A tyrosine stood out at this binding site, offering both an aromatic ring and a hydrogen-bonding hydroxyl on a largely nonpolar helical surface. It belonged to a polyprenyl synthetase family protein from Thermococcus, the target of an 86-residue minibinder. Every structure and binding outcome described here was computed, not measured.

Target sequence: METYYKIIDGKTGRLFGASFALPAYYLGKPFWVKLDSAGTLVGRAFQIVDDVLDYFPGTGKDRFKDLLNGKTTLPLILYTERYGSSFVEKTLKDPTEDNLLELFGRMKNAGVFREAVTIAKGFIEKAIKTILSLPPFDSKPVVELVSEYFDEVFLKFENPPSS

Starting binder: MRTLKVEVDDSDGRKITLTFDAKHLLLNLFSLQFLKKLKSSKEQEKKVKKIMEELKEIAKEKLKKGEFDPEEYLDEIIKVYEKYKN

This is the structural model for those sequences.
């Protein structure tokens, strides 16, 4: 878990962190450090959702691409911590469509996709709390942008696509 | 992802939903909102406007490529801010 967050924070998290912090840093606002932290959490949530999308059809990504490339992502970590890695390893040794769909079905029935999205939602809530705790500026447009983007994505995964 | 989704036709005419490419859009949108809301003088406003235009051009370039190196992207946006530091 912690290694996974360290990896995604080092790439996507840095980009979102910089996007939040650099305006504040440039404009001489000492709270830029807190914006870096809030942005990193937003980037973490974004990447968790992107990693979940690897398992679902119709997302604009080739399905199972990250899994087949050996990428250890949050849904897989949640599954293997609970059930061990043996079925995942077996599936990756013979990754036919039927075998990948069987693994997907097991992961879906275990609730790991919904759990991963709930974790991402928690990071977004923490990021918004951090932004709202800053010295006053008109943060409403930024908070609304975060909420609107992620709320739509989170709602889609409360009722995931059937196939 | 209704307002933040970018649909792109590839060279084969397929519609692709770019959730991953929406990352470039979100990064740019967040920076633009913070720049607008944190500036506090007309001098800052002038520089912020130029920074916003350059950030928009970087985002357009990365969206066209479809892929980008995160380290290269970060270096590019830092250079924009450094250019207007004085």
């Amino acid at each position: 878990m912690e290694t996974y967050y360290k990896i995604i924070d080092g790439k996507t998290g840095r980009l979102f962190g910089a996007s939040f912090a650099l305006p504040a840093y440039y404009l001489g606002k000492p709270f830029w450090v807190k914006l870096d932290s809030a942005g990193t959490l937003v980037g973490r949530a974004f990447q968790i959702v992107d990693d979940v999308l690897d398992y679902f059809p119709g997302t604009g990504k080739d399905r199972f691409k990250d899994l087949l490339n050996g990428k250890t992502t949050l849904p897989l970590i949640l599954y293997t911590e609970r059930y061990g890695s043996s079925f995942v390893e077996k599936t990756l040794k013979d990754p036919t469509e039927d075998n990948l769909l069987e693994l997907f079905g097991r992961m879906k029935n275990a609730g790991v996709f919904r759990e991963a999205v709930t974790i991402a939602k928690g990071f977004i809530e923490k990021a918004i709390k951090t932004i709202l705790s800053l010295p006053p500026f008109d943060s409403k447009p930024v908070v609304e942008l975060v909420s609107e983007y992620f709320d739509e994505v989170f709602l889609k995964f409360e009722n995931p696509p059937s196939s | 992802m209704r307002t933040l989704k970018v649909e792109v036709d590839d060279s084969d005419g397929r519609k692709i939903t770019l959730t991953f490419d929406a990352k470039h859009l979100l990064l740019n949108l967040f920076s633009l909102q913070f720049l607008k809301k944190l500036k506090s003088s007309k001098e800052q406003e002038k520089k912020v406007k130029k920074i916003m235009e350059e950030l928009k051009e970087i985002a357009k370039e990365k969206l066209k490529k479809g892929e980008f190196d995160p380290e290269e992207y970060l270096d590019e946006i830092i250079k924009v801010y450094e250019k207007y530091k004085n």

That tyrosine, Tyr149, lay against the binder's Leu4 and Leu26. The binder's first helix ran across the target's Phe16, Phe20 and Pro23, while its third reached Leu15 and Tyr26. Each design changed a few binder residues in the best design so far and was compared with it.

The first design, Phe34 to Leu with Gln44 to Ile, was strongly disfavored by the calculation. Phe34, in the first helix, had filled a hollow lined by the target's Phe20, Pro23, Leu35, Phe137 and Val142, and Gln44, in the second, had rested on target Leu27. No reliable pose emerged to show which change mattered.

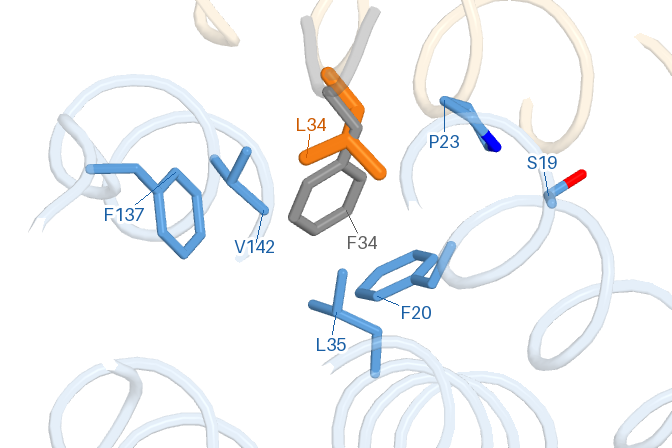
Phe34 to Leu near target Phe20, Pro23 and Phe137, with the old side chain gray, the new one orange and target residues blue. Throughout, dashed lines are the polar contacts of just the one model drawn; the description keeps to bonds found in a majority of the models.

Ser31 to Tyr with Lys39 to Gly was expected to reduce affinity sharply. Ser31 had hydrogen-bonded to the backbone of target Ser19, whereas Lys39, in a loop, only grazed the target. The complex could not be modelled confidently, perhaps because a ring does not fit where a serine approaches the backbone so closely.

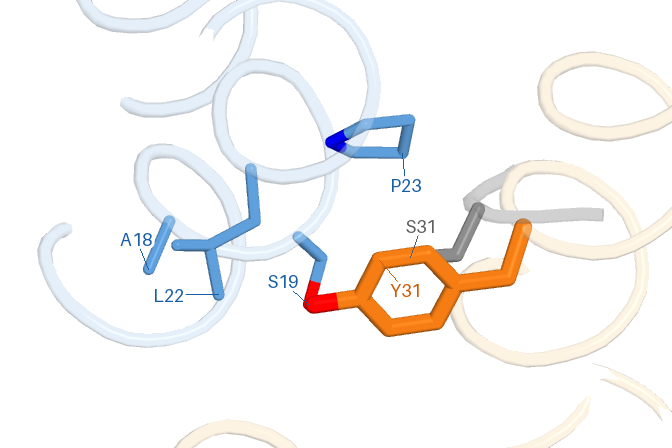
Ser31 to Tyr beside target Ser19, Leu22 and Pro23.

Phe30 to Ile with Lys85 to Ala was favored by the calculation and became the best design so far. Ile30 kept the target's Phe20, Leu145 and Val146 but gave up Phe16 and Val42; position 85 remained marginal. Elsewhere, binder Val8 gained target Leu145, and binder Phe20 gained Val49 and Leu53. The smaller side chain may have let neighboring segments settle, though neither change was tested alone.

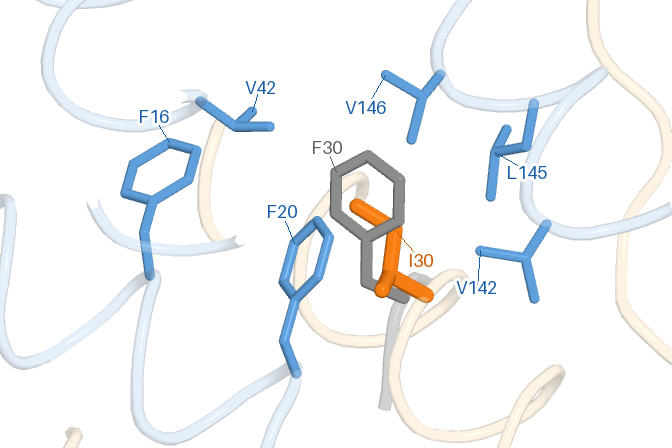
Phe30 to Ile among target Phe16, Phe20, Leu145 and Val146.

For Tyr81 to Ile with Tyr84 to Val, both in the third helix, a large reduction in affinity was expected. Tyr81 had covered the target's Leu22, Pro23 and Tyr26, but isoleucine reached only Tyr26. Val84 lost both the packing and the backbone hydrogen bond to Tyr26, and the binder shifted. These shorter side chains probably could not span the gap.

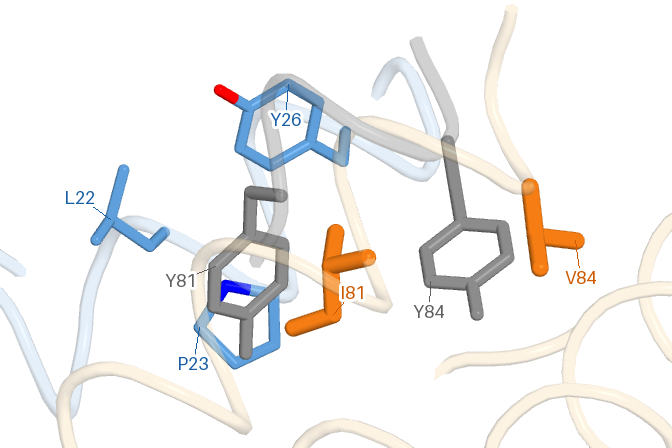
Tyr81 to Ile and Tyr84 to Val facing target Leu22, Pro23 and Tyr26.

The calculation heavily disfavored Phe34 to Asp with Lys39 to Glu. No dependable pose was found. Lys39 had by now formed a backbone hydrogen bond with target Lys29, but the likelier problem was a carboxylate in the nonpolar hollow, where nothing would repay its loss of water.

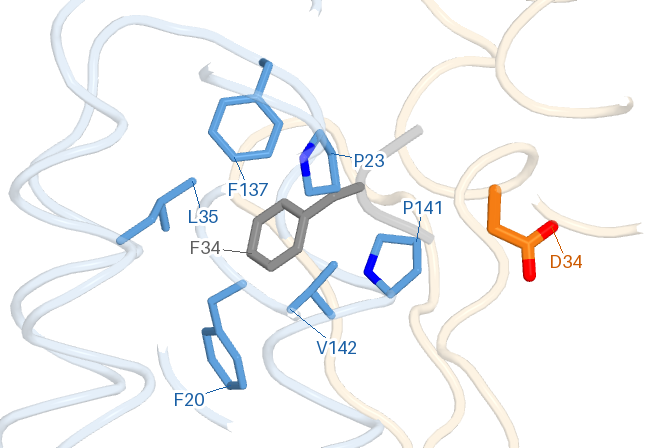
Phe34 to Asp, laid onto the earlier design's pose, near target Phe20, Pro23 and Phe137.

Leu27 to Phe with Lys37 to Gln left expected affinity about the same, and neither was kept. Phe27 touched the same target residues as the leucine: Leu15, Phe16 and Ser19. Gln37 gave up a salt bridge to target Asp138 while packing on Phe137 and Pro141, suggesting that the bridge was dispensable.

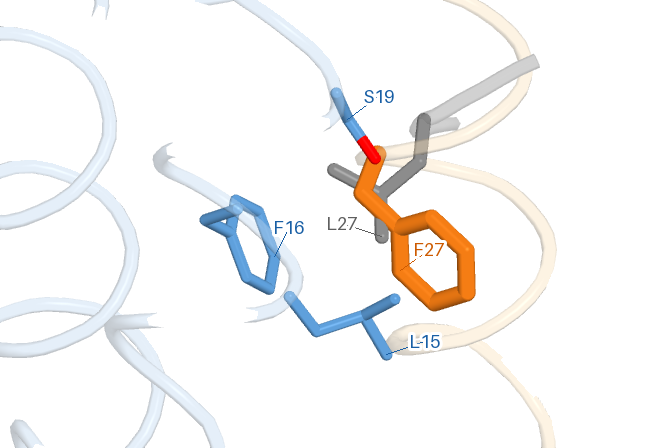
Leu27 to Phe against target Leu15, Phe16 and Ser19.

Phe20 to Lys with Ser40 to Thr was disfavored by the calculation. The binder's Phe20, in a loop, had packed against the target's Phe46, Val49, Asp50, Leu53, Tyr149 and Val153, with a backbone hydrogen bond to Tyr149. Lysine made no lasting contact, presumably being too polar for this patch despite the nearby aspartate. Thr40 gained some packing on target Leu27.

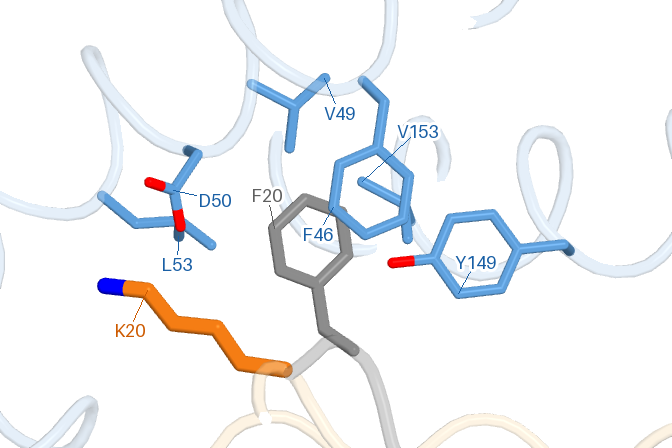
Phe20 to Lys near target Phe46, Val49, Asp50 and Tyr149.

The calculation was essentially indifferent to Leu27 to Ile with Leu74 to Tyr, so both were dropped. Ile27 held the target's Leu15 and Phe16 but lost Ser19. Tyr74, in the third helix, added Ala18 to its contacts with Arg14 and Leu15, while the binder's Ser31 lost its hydrogen bond. Gains and losses may have cancelled.

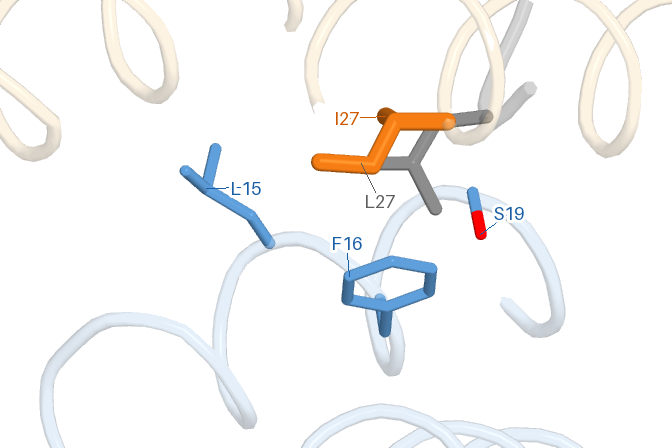
Leu27 to Ile beside target Leu15, Phe16 and Ser19.

Gln33 to Arg with Leu74 to Pro was expected to reduce affinity greatly. Gln33 had only brushed the target's Pro141, Val142 and Leu145, whereas Leu74 had leaned on Arg14 and Leu15. Without a trustworthy pose the cause was uncertain, but proline lacks the amide hydrogen a helix needs and may have distorted this one.

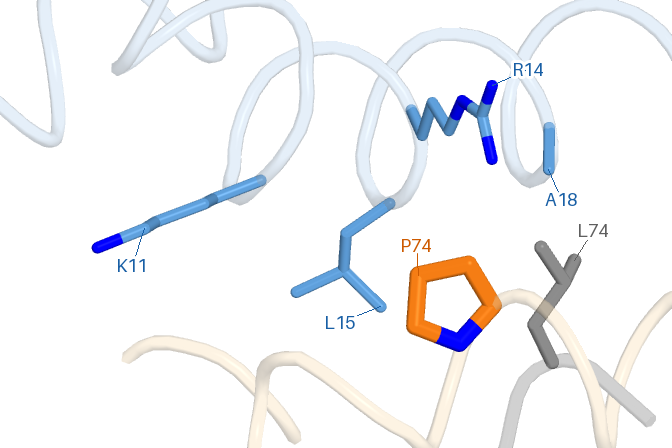
Leu74 to Pro near target Arg14, Leu15 and Ala18.

Phe34 to Arg with Leu35 to Ile was strongly disfavored by the calculation. The prediction settled on no convincing arrangement. Binder Leu35 had touched target Pro23, and its replacement was conservative, so a positive charge in the hollow around position 34 seemed the more probable cause.

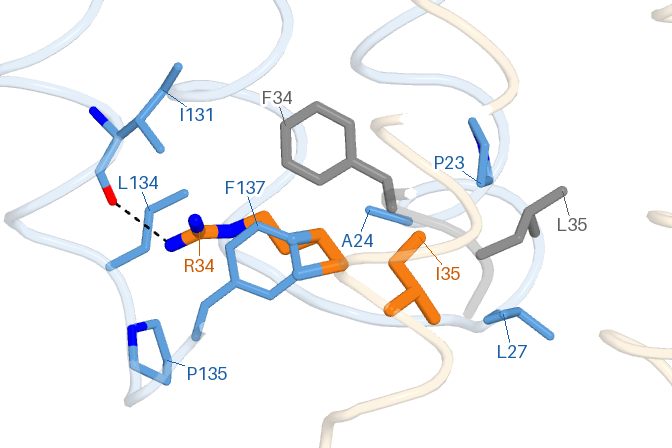
Phe34 to Arg and Leu35 to Ile near target Pro23, Ala24 and Phe137.

With Phe20 to Met and Lys39 to Arg, expected affinity hardly moved, and the best design so far stood. Methionine retained the target's Phe46, Val49, Asp50 and Tyr149, losing Leu53, Val153 and the hydrogen bond. Arg39 lost the backbone bond to target Lys29. A flexible nonpolar chain could apparently substitute for the ring where lysine had not.

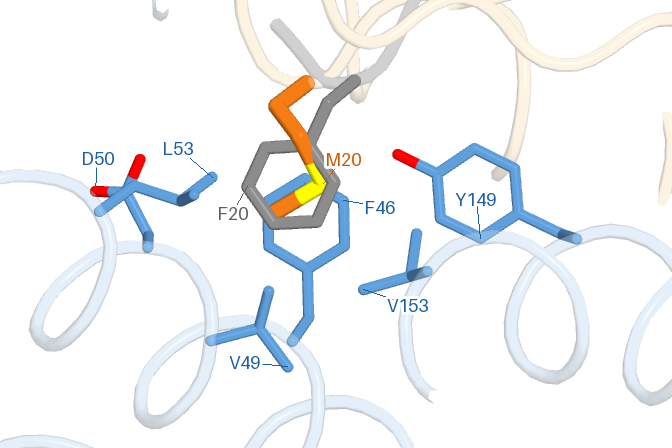
Phe20 to Met against target Phe46, Val49, Asp50 and Tyr149.

Lys23 to Ala, Phe34 to Leu and Lys62 to Glu were together expected to enhance affinity, and all three were carried forward. Ala23, in the first helix, still packed on the target's Phe16 and Phe46, without bringing a charge to those rings. Leu34 kept all of its predecessor's partners except target Leu35, and position 62 had no stable contact either way. No single change could be credited. Leucine evidently could occupy the hollow, so the first design's loss may have come from Ile44 or from its different background.

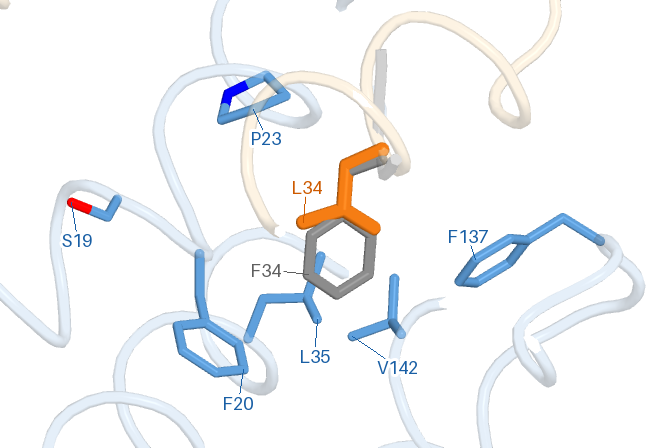
Phe34 to Leu among target Phe20, Pro23, Phe137 and Val142.

The calculation disfavored Thr19 to Pro with Leu27 to Phe. Thr19, in the second strand, had made a backbone hydrogen bond to target Tyr149; proline lost it, and binder Leu18 also came off that ring. Phe27 kept the target's Leu15 and Phe16 but not Ser19. Since Phe27 had been tolerated earlier, the proline was the stronger suspect.

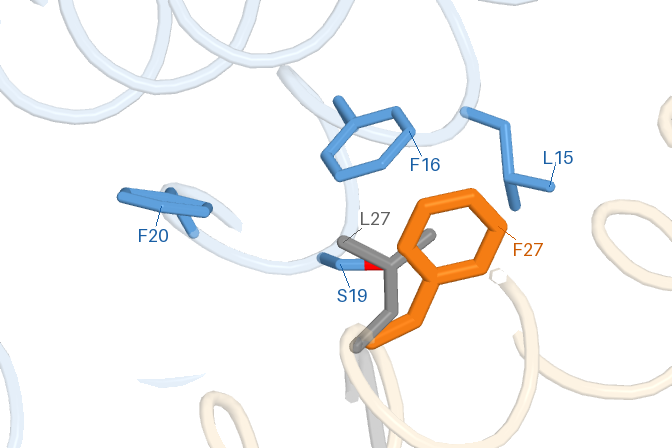
Leu27 to Phe near target Leu15, Phe16, Ser19 and Phe20.

A steep reduction in affinity was expected from Leu29 to Gln, Ser31 to Phe and Leu35 to Ile. Gln29 still touched target Leu145, and Ile35 still touched Pro23. Phe31 exchanged the Ser19 hydrogen bond for packing on Pro23, and the binder's distant Arg2 lost its salt bridge to Asp50. As with tyrosine, bulk at position 31 was a plausible cause, though Ile35 had also appeared in a disfavored design.

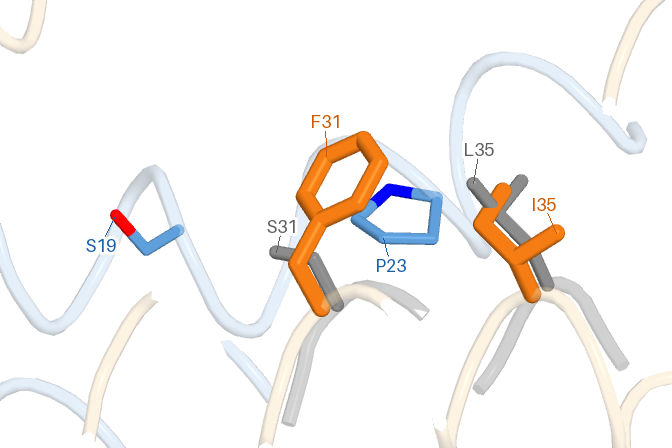
Ser31 to Phe and Leu35 to Ile beside target Ser19 and Pro23.

Ala22 to Glu, Leu29 to Ala and Lys37 to Glu were disfavored by the calculation. Position 22 lost its faint contact with target Tyr149, while Ala29 stayed against Leu145. Glu37 packed on Pro141 but replaced the salt bridge with a like charge beside Asp138. Repulsion there probably cost more than the neutral glutamine had.

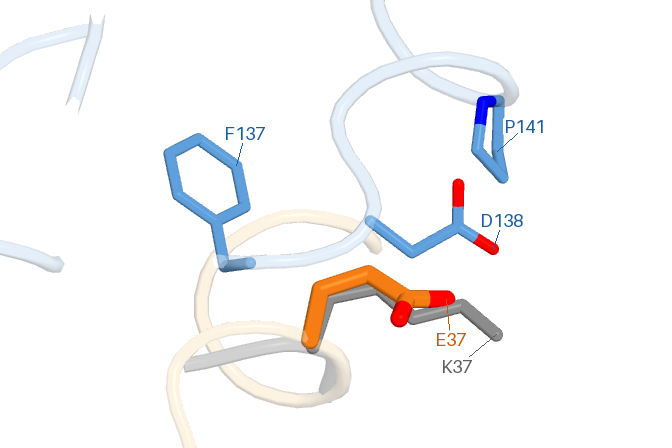
Lys37 to Glu near target Phe137, Asp138 and Pro141.

Ala23 to Gln, Lys37 to Ala and Leu38 to Glu were expected to reduce affinity drastically. No pose could be assigned with confidence. Leu38, just beyond the first helix, had nestled against the target's Ala24, Phe31 and Phe137, an unpromising place for a carboxylate. The lost Asp138 salt bridge and a polar group at position 23 may have contributed.

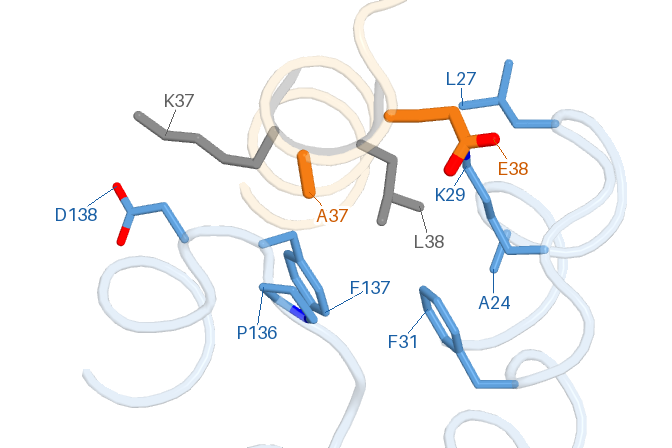
Leu38 to Glu and Lys37 to Ala, laid onto the earlier design's pose, near target Ala24, Phe31, Phe137 and Asp138.

The best design overall combined Phe30 to Ile and Lys85 to Ala with Lys23 to Ala, Phe34 to Leu and Lys62 to Glu. The calculation strongly favored it over the start and modelled its interface confidently.

Final binder: MRTLKVEVDDSDGRKITLTFDAAHLLLNLISLQLLKKLKSSKEQEKKVKKIMEELKEIAKEELKKGEFDPEEYLDEIIKVYEKYAN

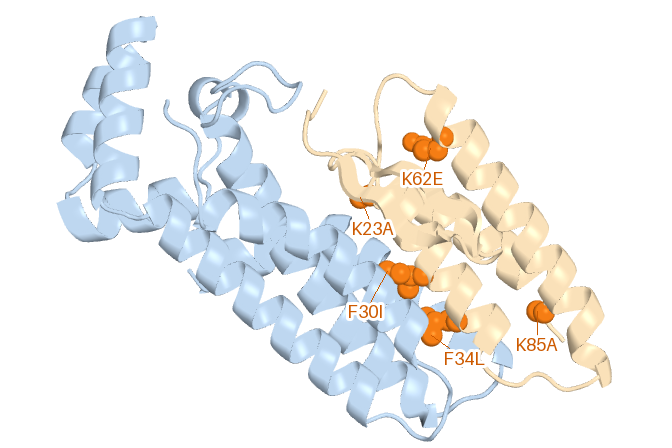
The final complex, with the target pale blue, the binder pale orange and side chains that differ from the start as orange spheres.

Allowing that changes were always tested in groups, the predictions favored a nonpolar stripe along the binder's first helix: alanine at 23, leucine or a similar hydrophobe at 27, isoleucine at 30, and leucine or phenylalanine at 34, followed by leucine at 38. These covered the target's Phe16, Phe20, Pro23 and Phe137. Within the stripe, they favored a small serine at 31, bonded to the backbone of target Ser19.

On the flanks, the predictions favored phenylalanine or methionine at binder position 20, backbone hydrogen bonding from 19 to target Tyr149, and tyrosines at 81 and 84 reaching target Tyr26. Lysine or glutamine suited position 37, near target Asp138. The disfavored designs pointed to what to avoid in the binder: charges at 20, 34 or 38, an acid at 37, rings at 31, shortening both 81 and 84, and proline at 19 or 74.